# Reading a nanobody's interface with a lipocalin-like protein

The target is a lipocalin-like domain-containing protein from Flavobacteriaceae, possibly just one domain of it.

Target sequence: MKHILFLACILISVSAYSQTEKELIGKWHLIGFTTPEGNKKSIQEEFGTTEVYQIFYKDHVFVSTIGDEEYSGTWELKDNNKELEIETDDGPLRFHVVYADKKKRTISNGMLGTLEYVRAANE

The site spans several strands, their neighbouring loops and a short stretch of helix. The binder is a nanobody, numbered sequentially along its chain rather than by an antibody scheme.

Starting design: EVQLQASGGGLVQAGGSLRLSCAASRSDFAYLTMGWYRQAPGKQRELVASINSGGRTKYPDSVKGRFAISRDNAENTVYLQMNSLKPEDTAVYYCNTRNFATGEFWGQGTQVTVSS

Predicted complex (target, then binder):
């Protein structure tokens, strides 16, 4: 089921996997990582911690934390909200939105892999 | 899996030069921040140079003007040119990649020894 275009809230029942800004804003906890080769990895083993978050603010500020590492920058949705661009001091990265709703989101980059998030309580 | 191979270390006289290289076996090289770090015995690992995907570089004051990082995206390789070397530059040098989504990945180090 897909659904969720801004207009789809009016029309109901369409599954176009795109991310609304309203849904994206908040805090997200990484729960799944699949390498570009297709290998599912343990978050603890791959990152050395389960505390891996992305935080999206209304003013387009972005924060990522990986344990004690912290990254900040800006975010923007592009290509009819099917693409997420995040710019930090490390340069821009673009992700395809694979799945998104109010509780879950999945993004991918062909070279970094597939990252699955759930909304954290502290949005 | 990320494979980073640092090379080019060795013994060099003070005032000399050395060029380190780090090859990445990844097709996403152009999207990564690449960095050189060093660790002397009993000290914490420290950044000596970084270069982001857009080519912007950073250096600590201790090496600024003496070290130069560059990248060759066609060869998936980052370089560190080290000039005017001092005994204090003696350390194991490591390269890494980093990004906000997947964090840091480290290569094996290469020993640099600067004799007086």
């Amino acid at each position: 089921m897909k659904h969720i275009l801004f207009l789809a809230c009016i029309l109901i029942s369409v599954s176009a996997y795109s991310q609304t800004e309203k849904e994206l804003i908040g805090k997200w906890h990484l729960i799944g990582f699949t390498t570009p080769e297709g290998n599912k990895k343990s978050i603890q083993e791959e990152f050395g911690t389960t505390e891996v978050y992305q935080i999206f603010y209304k003013d387009h500020v972005f924060v990522s934390t990986i344990g004690d590492e912290e990254y900040s920058g800006t975010w923007e949705l592009k290509d009819n909200n099917k693409e997420l661009e995040i710019e930090t001091d490390d340069g821009p990265l673009r992700f395809h939105v694979v799945y998104a709703d109010k509780k879950k989101r999945t993004i991918s980059n062909g070279m970094l892999g597939t990252l699955e998030y759930v909304r954290a309580a502290n949005e | 899996e990320v494979q980073l191979q640092a090379s080019g270390g060795g013994l060099v006289q003070a005032g000399g030069s050395l060029r380190l290289s780090c090859a990445a076996s990844r097709s996403d090289f152009a999207y990564l921040t690449m960095g050189w770090y060093r660790q002397a015995p009993g000290k914490q690992r420290e950044l000596v140079a970084s270069i982001n995907s857009g080519g912007r570089t950073k250096y600590p004051d201790s090496v600024k003007g003496r070290f130069a990082i560059s990248r060759d995206n066609a060869e998936n390789t980052v370089y560190l040119q080290m000039n005017s070397l001092k005994p204090e530059d003696t350390a194991v040098y490591y390269c890494n990649t980093r990004n906000f989504a997947t964090g840091e990945f480290w290569g094996q180090g290469t020993q640099v020894t600067v004799s007086s």

Every structure and outcome here is computed; none is measured. Each variant is compared with the baseline, the best design so far.

## A101L and T102I

Problem: Are A101L and T102I, both in CDR3, likely to strengthen binding?

Solution: No, they are predicted to be neutral. Leu101 settles against target Phe95, Leu112 and Leu115, but Ile102 loses threonine's contact with target Phe33. The effects may cancel.

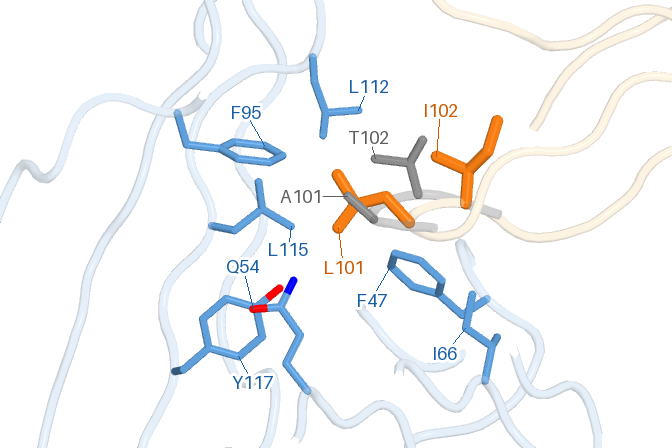
A101L and T102I near target Phe47, Phe95, Leu112 and Leu115, with old side chains gray, new ones orange and target residues blue. Dashes in these pictures mark polar contacts in a single prediction; some don't hold up in repeat predictions, and the text doesn't count them.

## F100W

Problem: Does the F100W variant bind more tightly or more loosely?

Solution: More loosely, by prediction. CDR3's Phe100 nestles in a largely hydrophobic pocket including target Phe62, Tyr71, Ile86, Leu93 and Phe95. With tryptophan, no reliable pose emerges, perhaps because the larger ring does not fit.

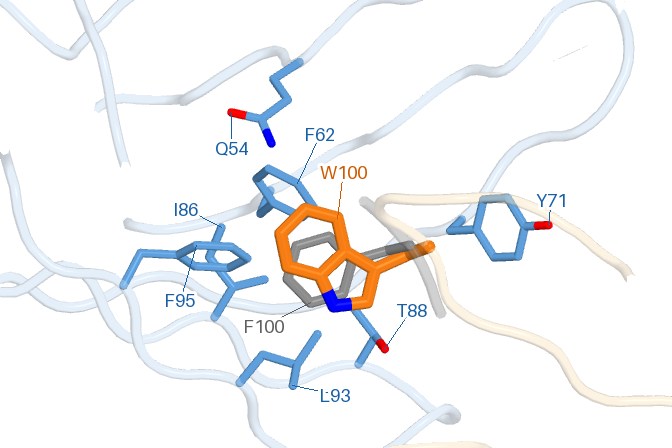
F100W beside target Phe62, Tyr71, Ile86 and Phe95.

## T33K and F100W

Problem: Does pairing T33K with F100W weaken or strengthen the grip?

Solution: It is predicted to weaken it. Thr33 in CDR1 hydrogen-bonds to target Asp90. Lysine could pair with that acid, but the complex cannot be placed confidently, and F100W alone may account for that.

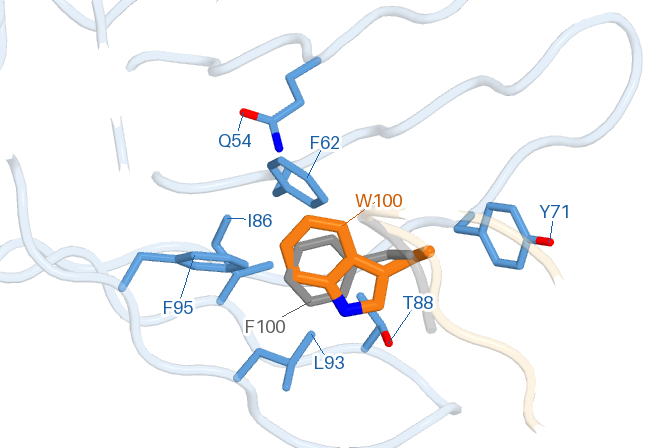
F100W, from the paired variant, beside target Phe62, Tyr71 and Leu93.

## N99S

Problem: Does N99S reduce affinity?

Solution: No, computed affinity holds steady. Asn99 in CDR3 rests on target Leu93, which the smaller serine only grazes, so that contact appears dispensable.

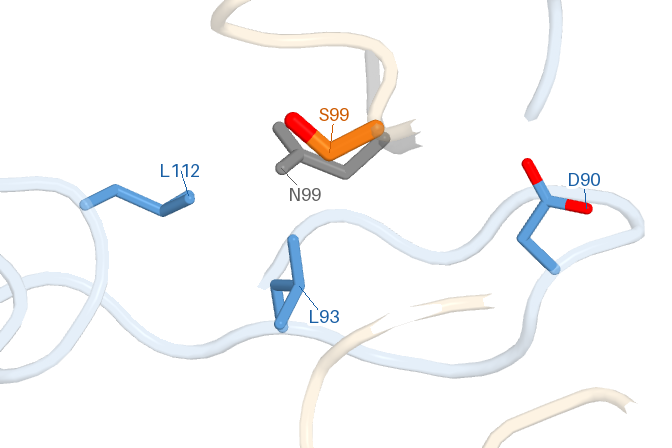
N99S near target Asp90, Leu93 and Leu112.

## R26Y and G103D

Problem: Is the variant with R26Y and G103D a better binder?

Solution: No, it is predicted to be poorer, and its pose is uncertain. Arg26 in CDR1 has no stable partner, while Gly103 in CDR3 skims target Ile66, Glu69 and Tyr71. Aspartate might crowd them or repel Glu69, but neither substitution is isolated.

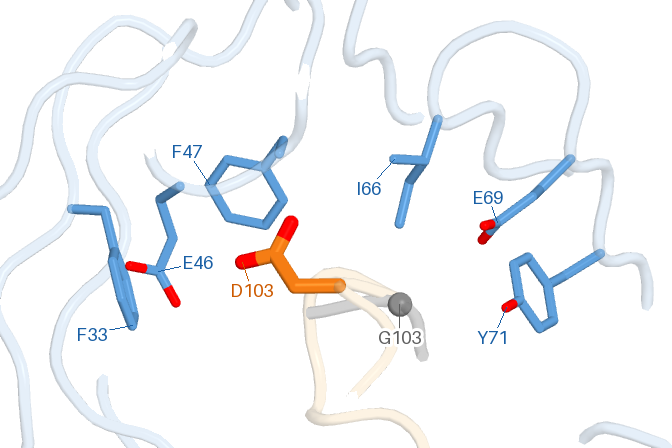
G103D laid onto the earlier design's pose, near target Ile66, Glu69 and Tyr71.

## R98F

Problem: Is R98F likely to strengthen binding?

Solution: No, it is predicted to weaken it. CDR3's Arg98 lies against target Tyr71 and forms a salt bridge with Asp90. Phenylalanine cannot supply that charge, which may be why no convincing pose remains.

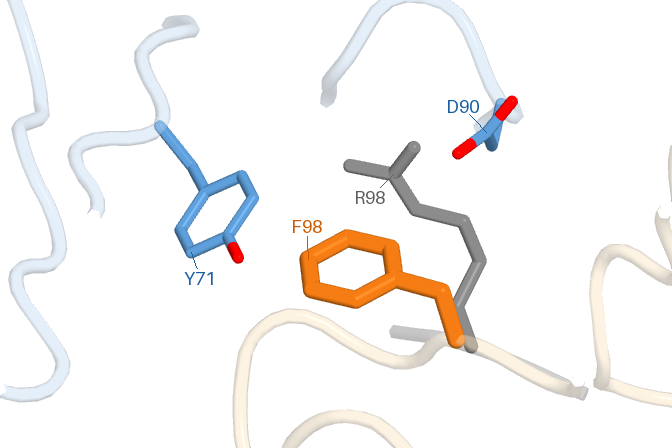
R98F beside target Tyr71 and Asp90.

## R26W

Problem: Does R26W make binding tighter or looser?

Solution: Neither, in the model. Like arginine, tryptophan finds no lasting partner. Elsewhere, binder Leu32 meets target Met111 and binder Thr102 meets target Phe47, without evident benefit.

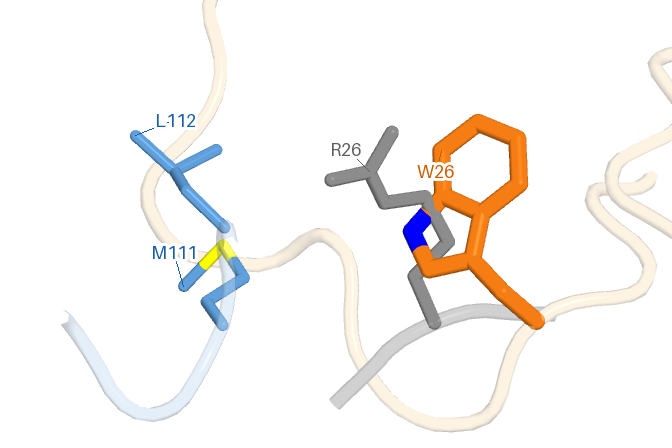
R26W with target Met111 and Leu112.

## S27F

Problem: Does S27F weaken or strengthen the grip?

Solution: The predicted grip is essentially unchanged. Ser27 in CDR1 brushes target Met111, and phenylalanine packs against it. More contact does not necessarily mean a better design.

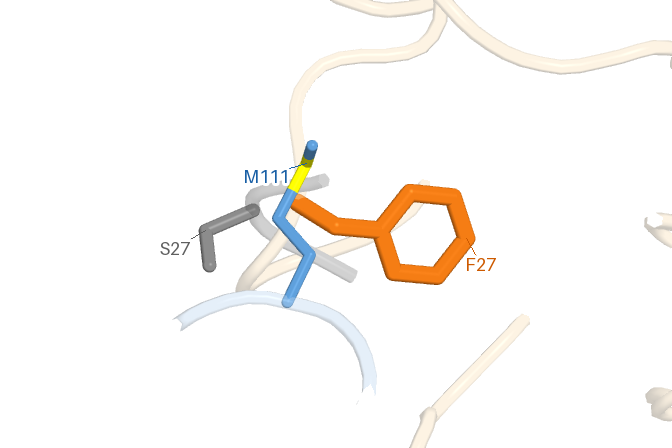
S27F beside target Met111.

## R98W

Problem: Does R98W reduce affinity?

Solution: Yes, predicted affinity falls, and the pose becomes unreliable. A second aromatic thus falls short of arginine, suggesting that its charge or flexible reach suits target Asp90 and Tyr71.

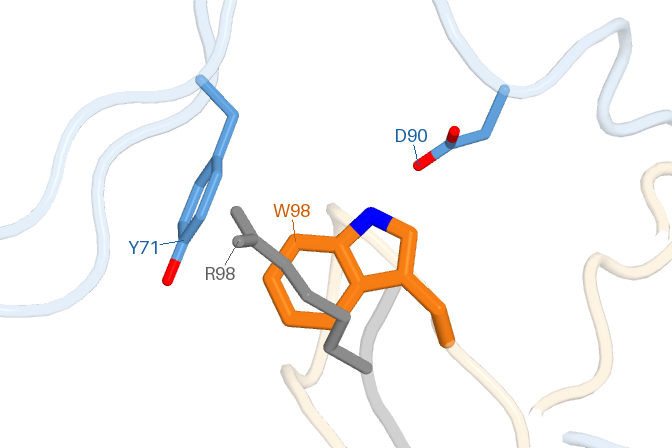
R98W beside target Tyr71 and Asp90.

## G54V

Problem: Is the G54V variant a better binder?

Solution: Yes, it is predicted to be better. Gly54 in CDR2 makes no steady contact, whereas valine rests on target Pro92, plausibly burying nonpolar surface. G54V joins the baseline.

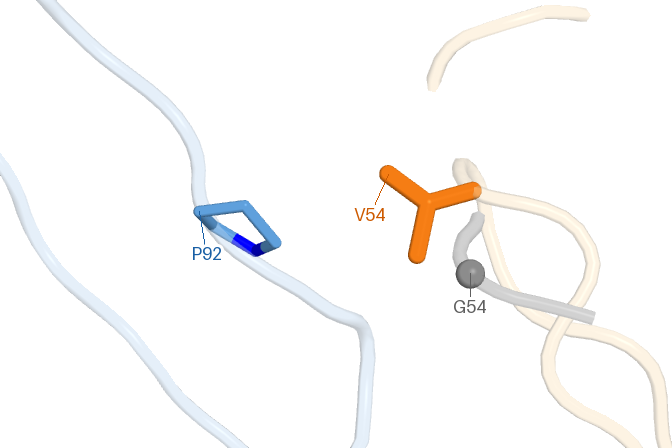
G54V beside target Pro92.

## A30E

Problem: Is A30E likely to strengthen binding?

Solution: No, it is probably neutral. Ala30 in CDR1 has no regular partner, and glutamate only just reaches target Met111. The baseline keeps alanine.

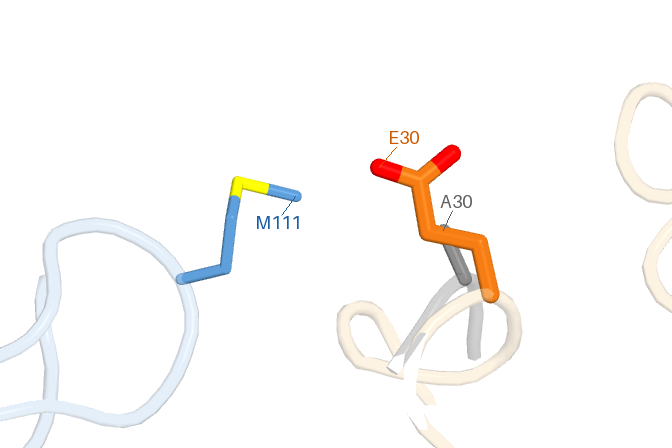
A30E near target Met111.

## K58N

Problem: Does the K58N variant bind more tightly or more loosely?

Solution: It is expected to bind about as well. CDR2's Lys58 forms a salt bridge with target Asp89, which asparagine gives up. Water may screen this pair enough that it contributes little.

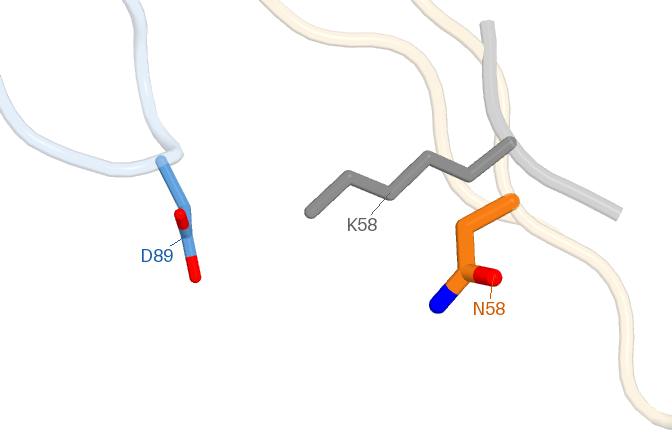
K58N near target Asp89.

## E104D

Problem: Does E104D weaken or strengthen the grip?

Solution: It is predicted to weaken it greatly, leaving no trustworthy pose. Glu104 in CDR3 makes backbone hydrogen bonds to target Glu69 and Tyr71, despite sharing Glu69's charge. Aspartate keeps both backbone and charge, so the contacts do not readily explain the loss.

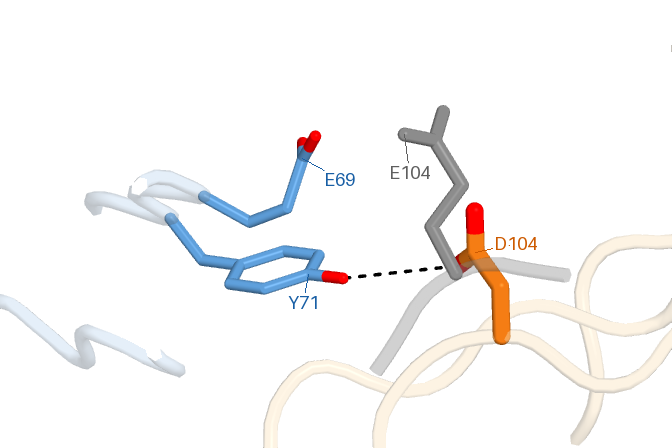
E104D beside target Glu69 and Tyr71.

## T33V

Problem: Does T33V reduce affinity?

Solution: No, modelled affinity stays level. Valine still touches target Asp90 but cannot make threonine's hydrogen bond, and binder Glu104 loses its bond to target Glu69. New contacts may compensate, including a salt bridge from binder Arg26 to target Glu37.

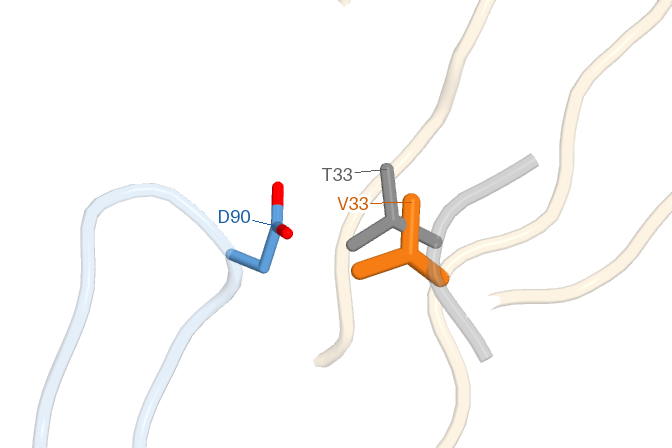
T33V beside target Asp90.

## G103I

Problem: Is the G103I variant a better binder?

Solution: No, it is predicted to be far poorer, with no dependable pose. The space beside target Ile66, Glu69 and Tyr71 may be too narrow for isoleucine, or the loop may need glycine's flexibility.

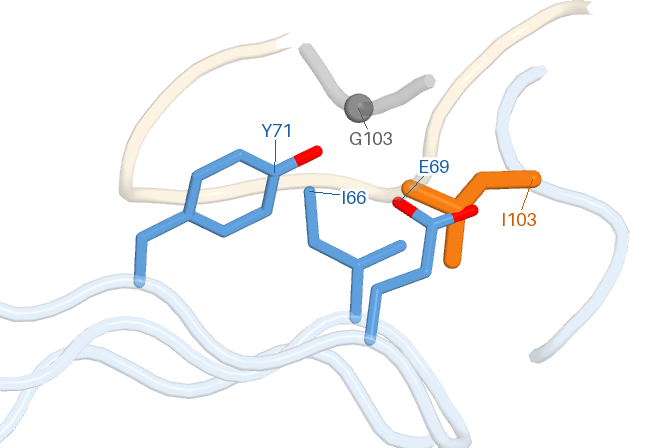
G103I laid onto the earlier design's pose, near target Ile66, Glu69 and Tyr71.

## A30E and Y31M

Problem: Are A30E and Y31M together likely to strengthen binding?

Solution: Yes, the prediction improves. Tyr31 in CDR1 contacts target Leu93 and Met111; flexible methionine also reaches Asn109 and Leu112, while Glu30 now leans on Met111. Since A30E alone is neutral, Y31M probably matters, by itself or in combination. Both enter the baseline.

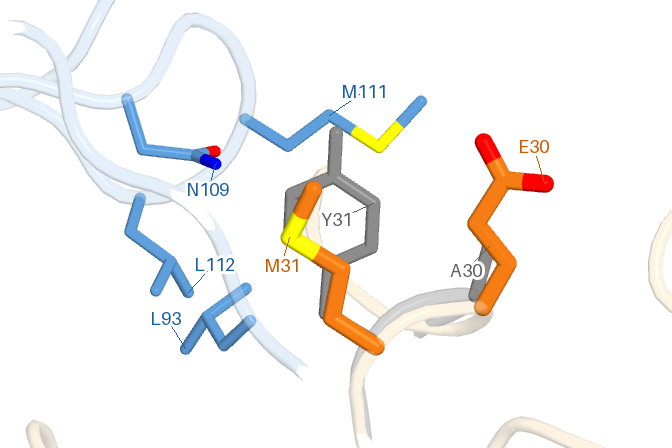
A30E and Y31M near target Leu93, Asn109, Met111 and Leu112.

## F100I and G103R

Problem: Do F100I and G103R make binding tighter or looser?

Solution: Far looser, by prediction. Ile100 loses phenylalanine's contacts with target Ser64, Thr88 and Phe95, along with its backbone hydrogen bonds. Arg103 reaches target Phe47 and the backbone of Glu46, but binder Asp28 and Glu104 lose contacts. An underfilled pocket and a displaced loop could both contribute.

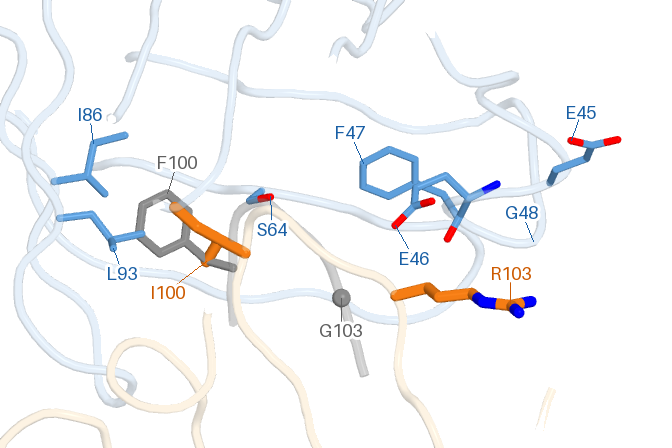
F100I and G103R near target Glu46, Phe47, Ser64, Ile86 and Leu93.

## M31I

Problem: Does M31I weaken or strengthen the grip?

Solution: It is predicted to strengthen it. Isoleucine gives up target Asn109 but keeps Leu93, Met111 and Leu112. Its more rigid, branched side chain may fit this hydrophobic patch with less loss of freedom. M31I joins the baseline.

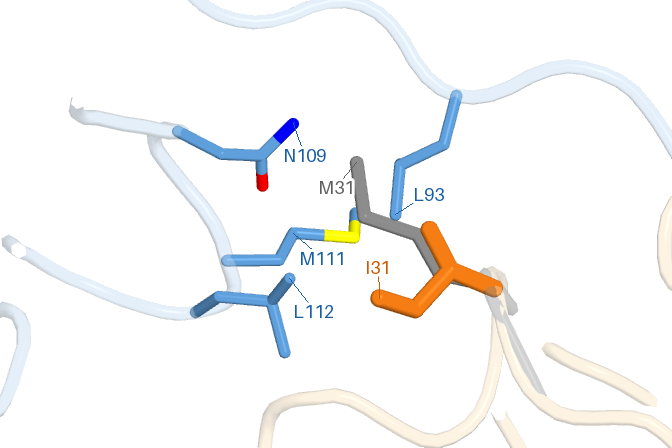
M31I near target Leu93, Asn109, Met111 and Leu112.

## What this target wants

The best design carries A30E, Y31I and G54V. It is predicted to bind far better than the start, with moderate confidence in its interface.

Final design: EVQLQASGGGLVQAGGSLRLSCAASRSDFEILTMGWYRQAPGKQRELVASINSVGRTKYPDSVKGRFAISRDNAENTVYLQMNSLKPEDTAVYYCNTRNFATGEFWGQGTQVTVSS

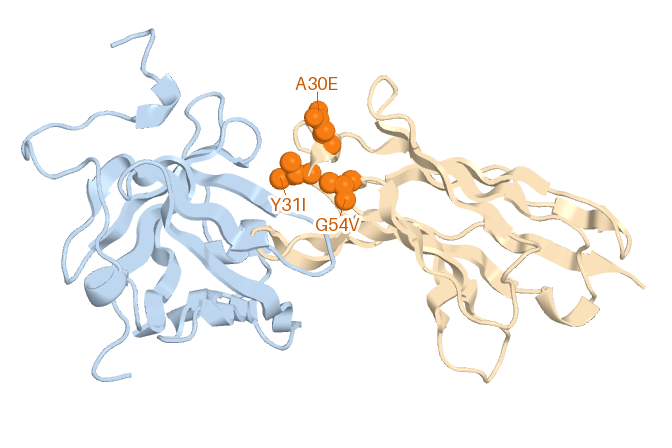
The whole final complex, with the target pale blue, the binder pale orange and side chains that differ from the start as orange spheres.

The predictions favor a CDR3 with phenylalanine at 100 filling the hydrophobic pocket, glycine at 103 and glutamate at 104. They also favor Arg98 against target Tyr71, although its salt bridge is absent from the final model.

In CDR1, they favor an aliphatic side chain at 31, preferably isoleucine, against target Leu93, Met111 and Leu112. In CDR2, they favor valine at 54, though its contact with target Pro92 does not persist in the final model. Binder Thr33, Asn52, Ser53 and Lys58 make polar contacts with the target's Asp89–Asp90 loop, but Thr33's hydrogen bond and Lys58's salt bridge each appear expendable.

The predictions argue against aromatics at 98, tryptophan at 100, bulk at 103 and aspartate at 104.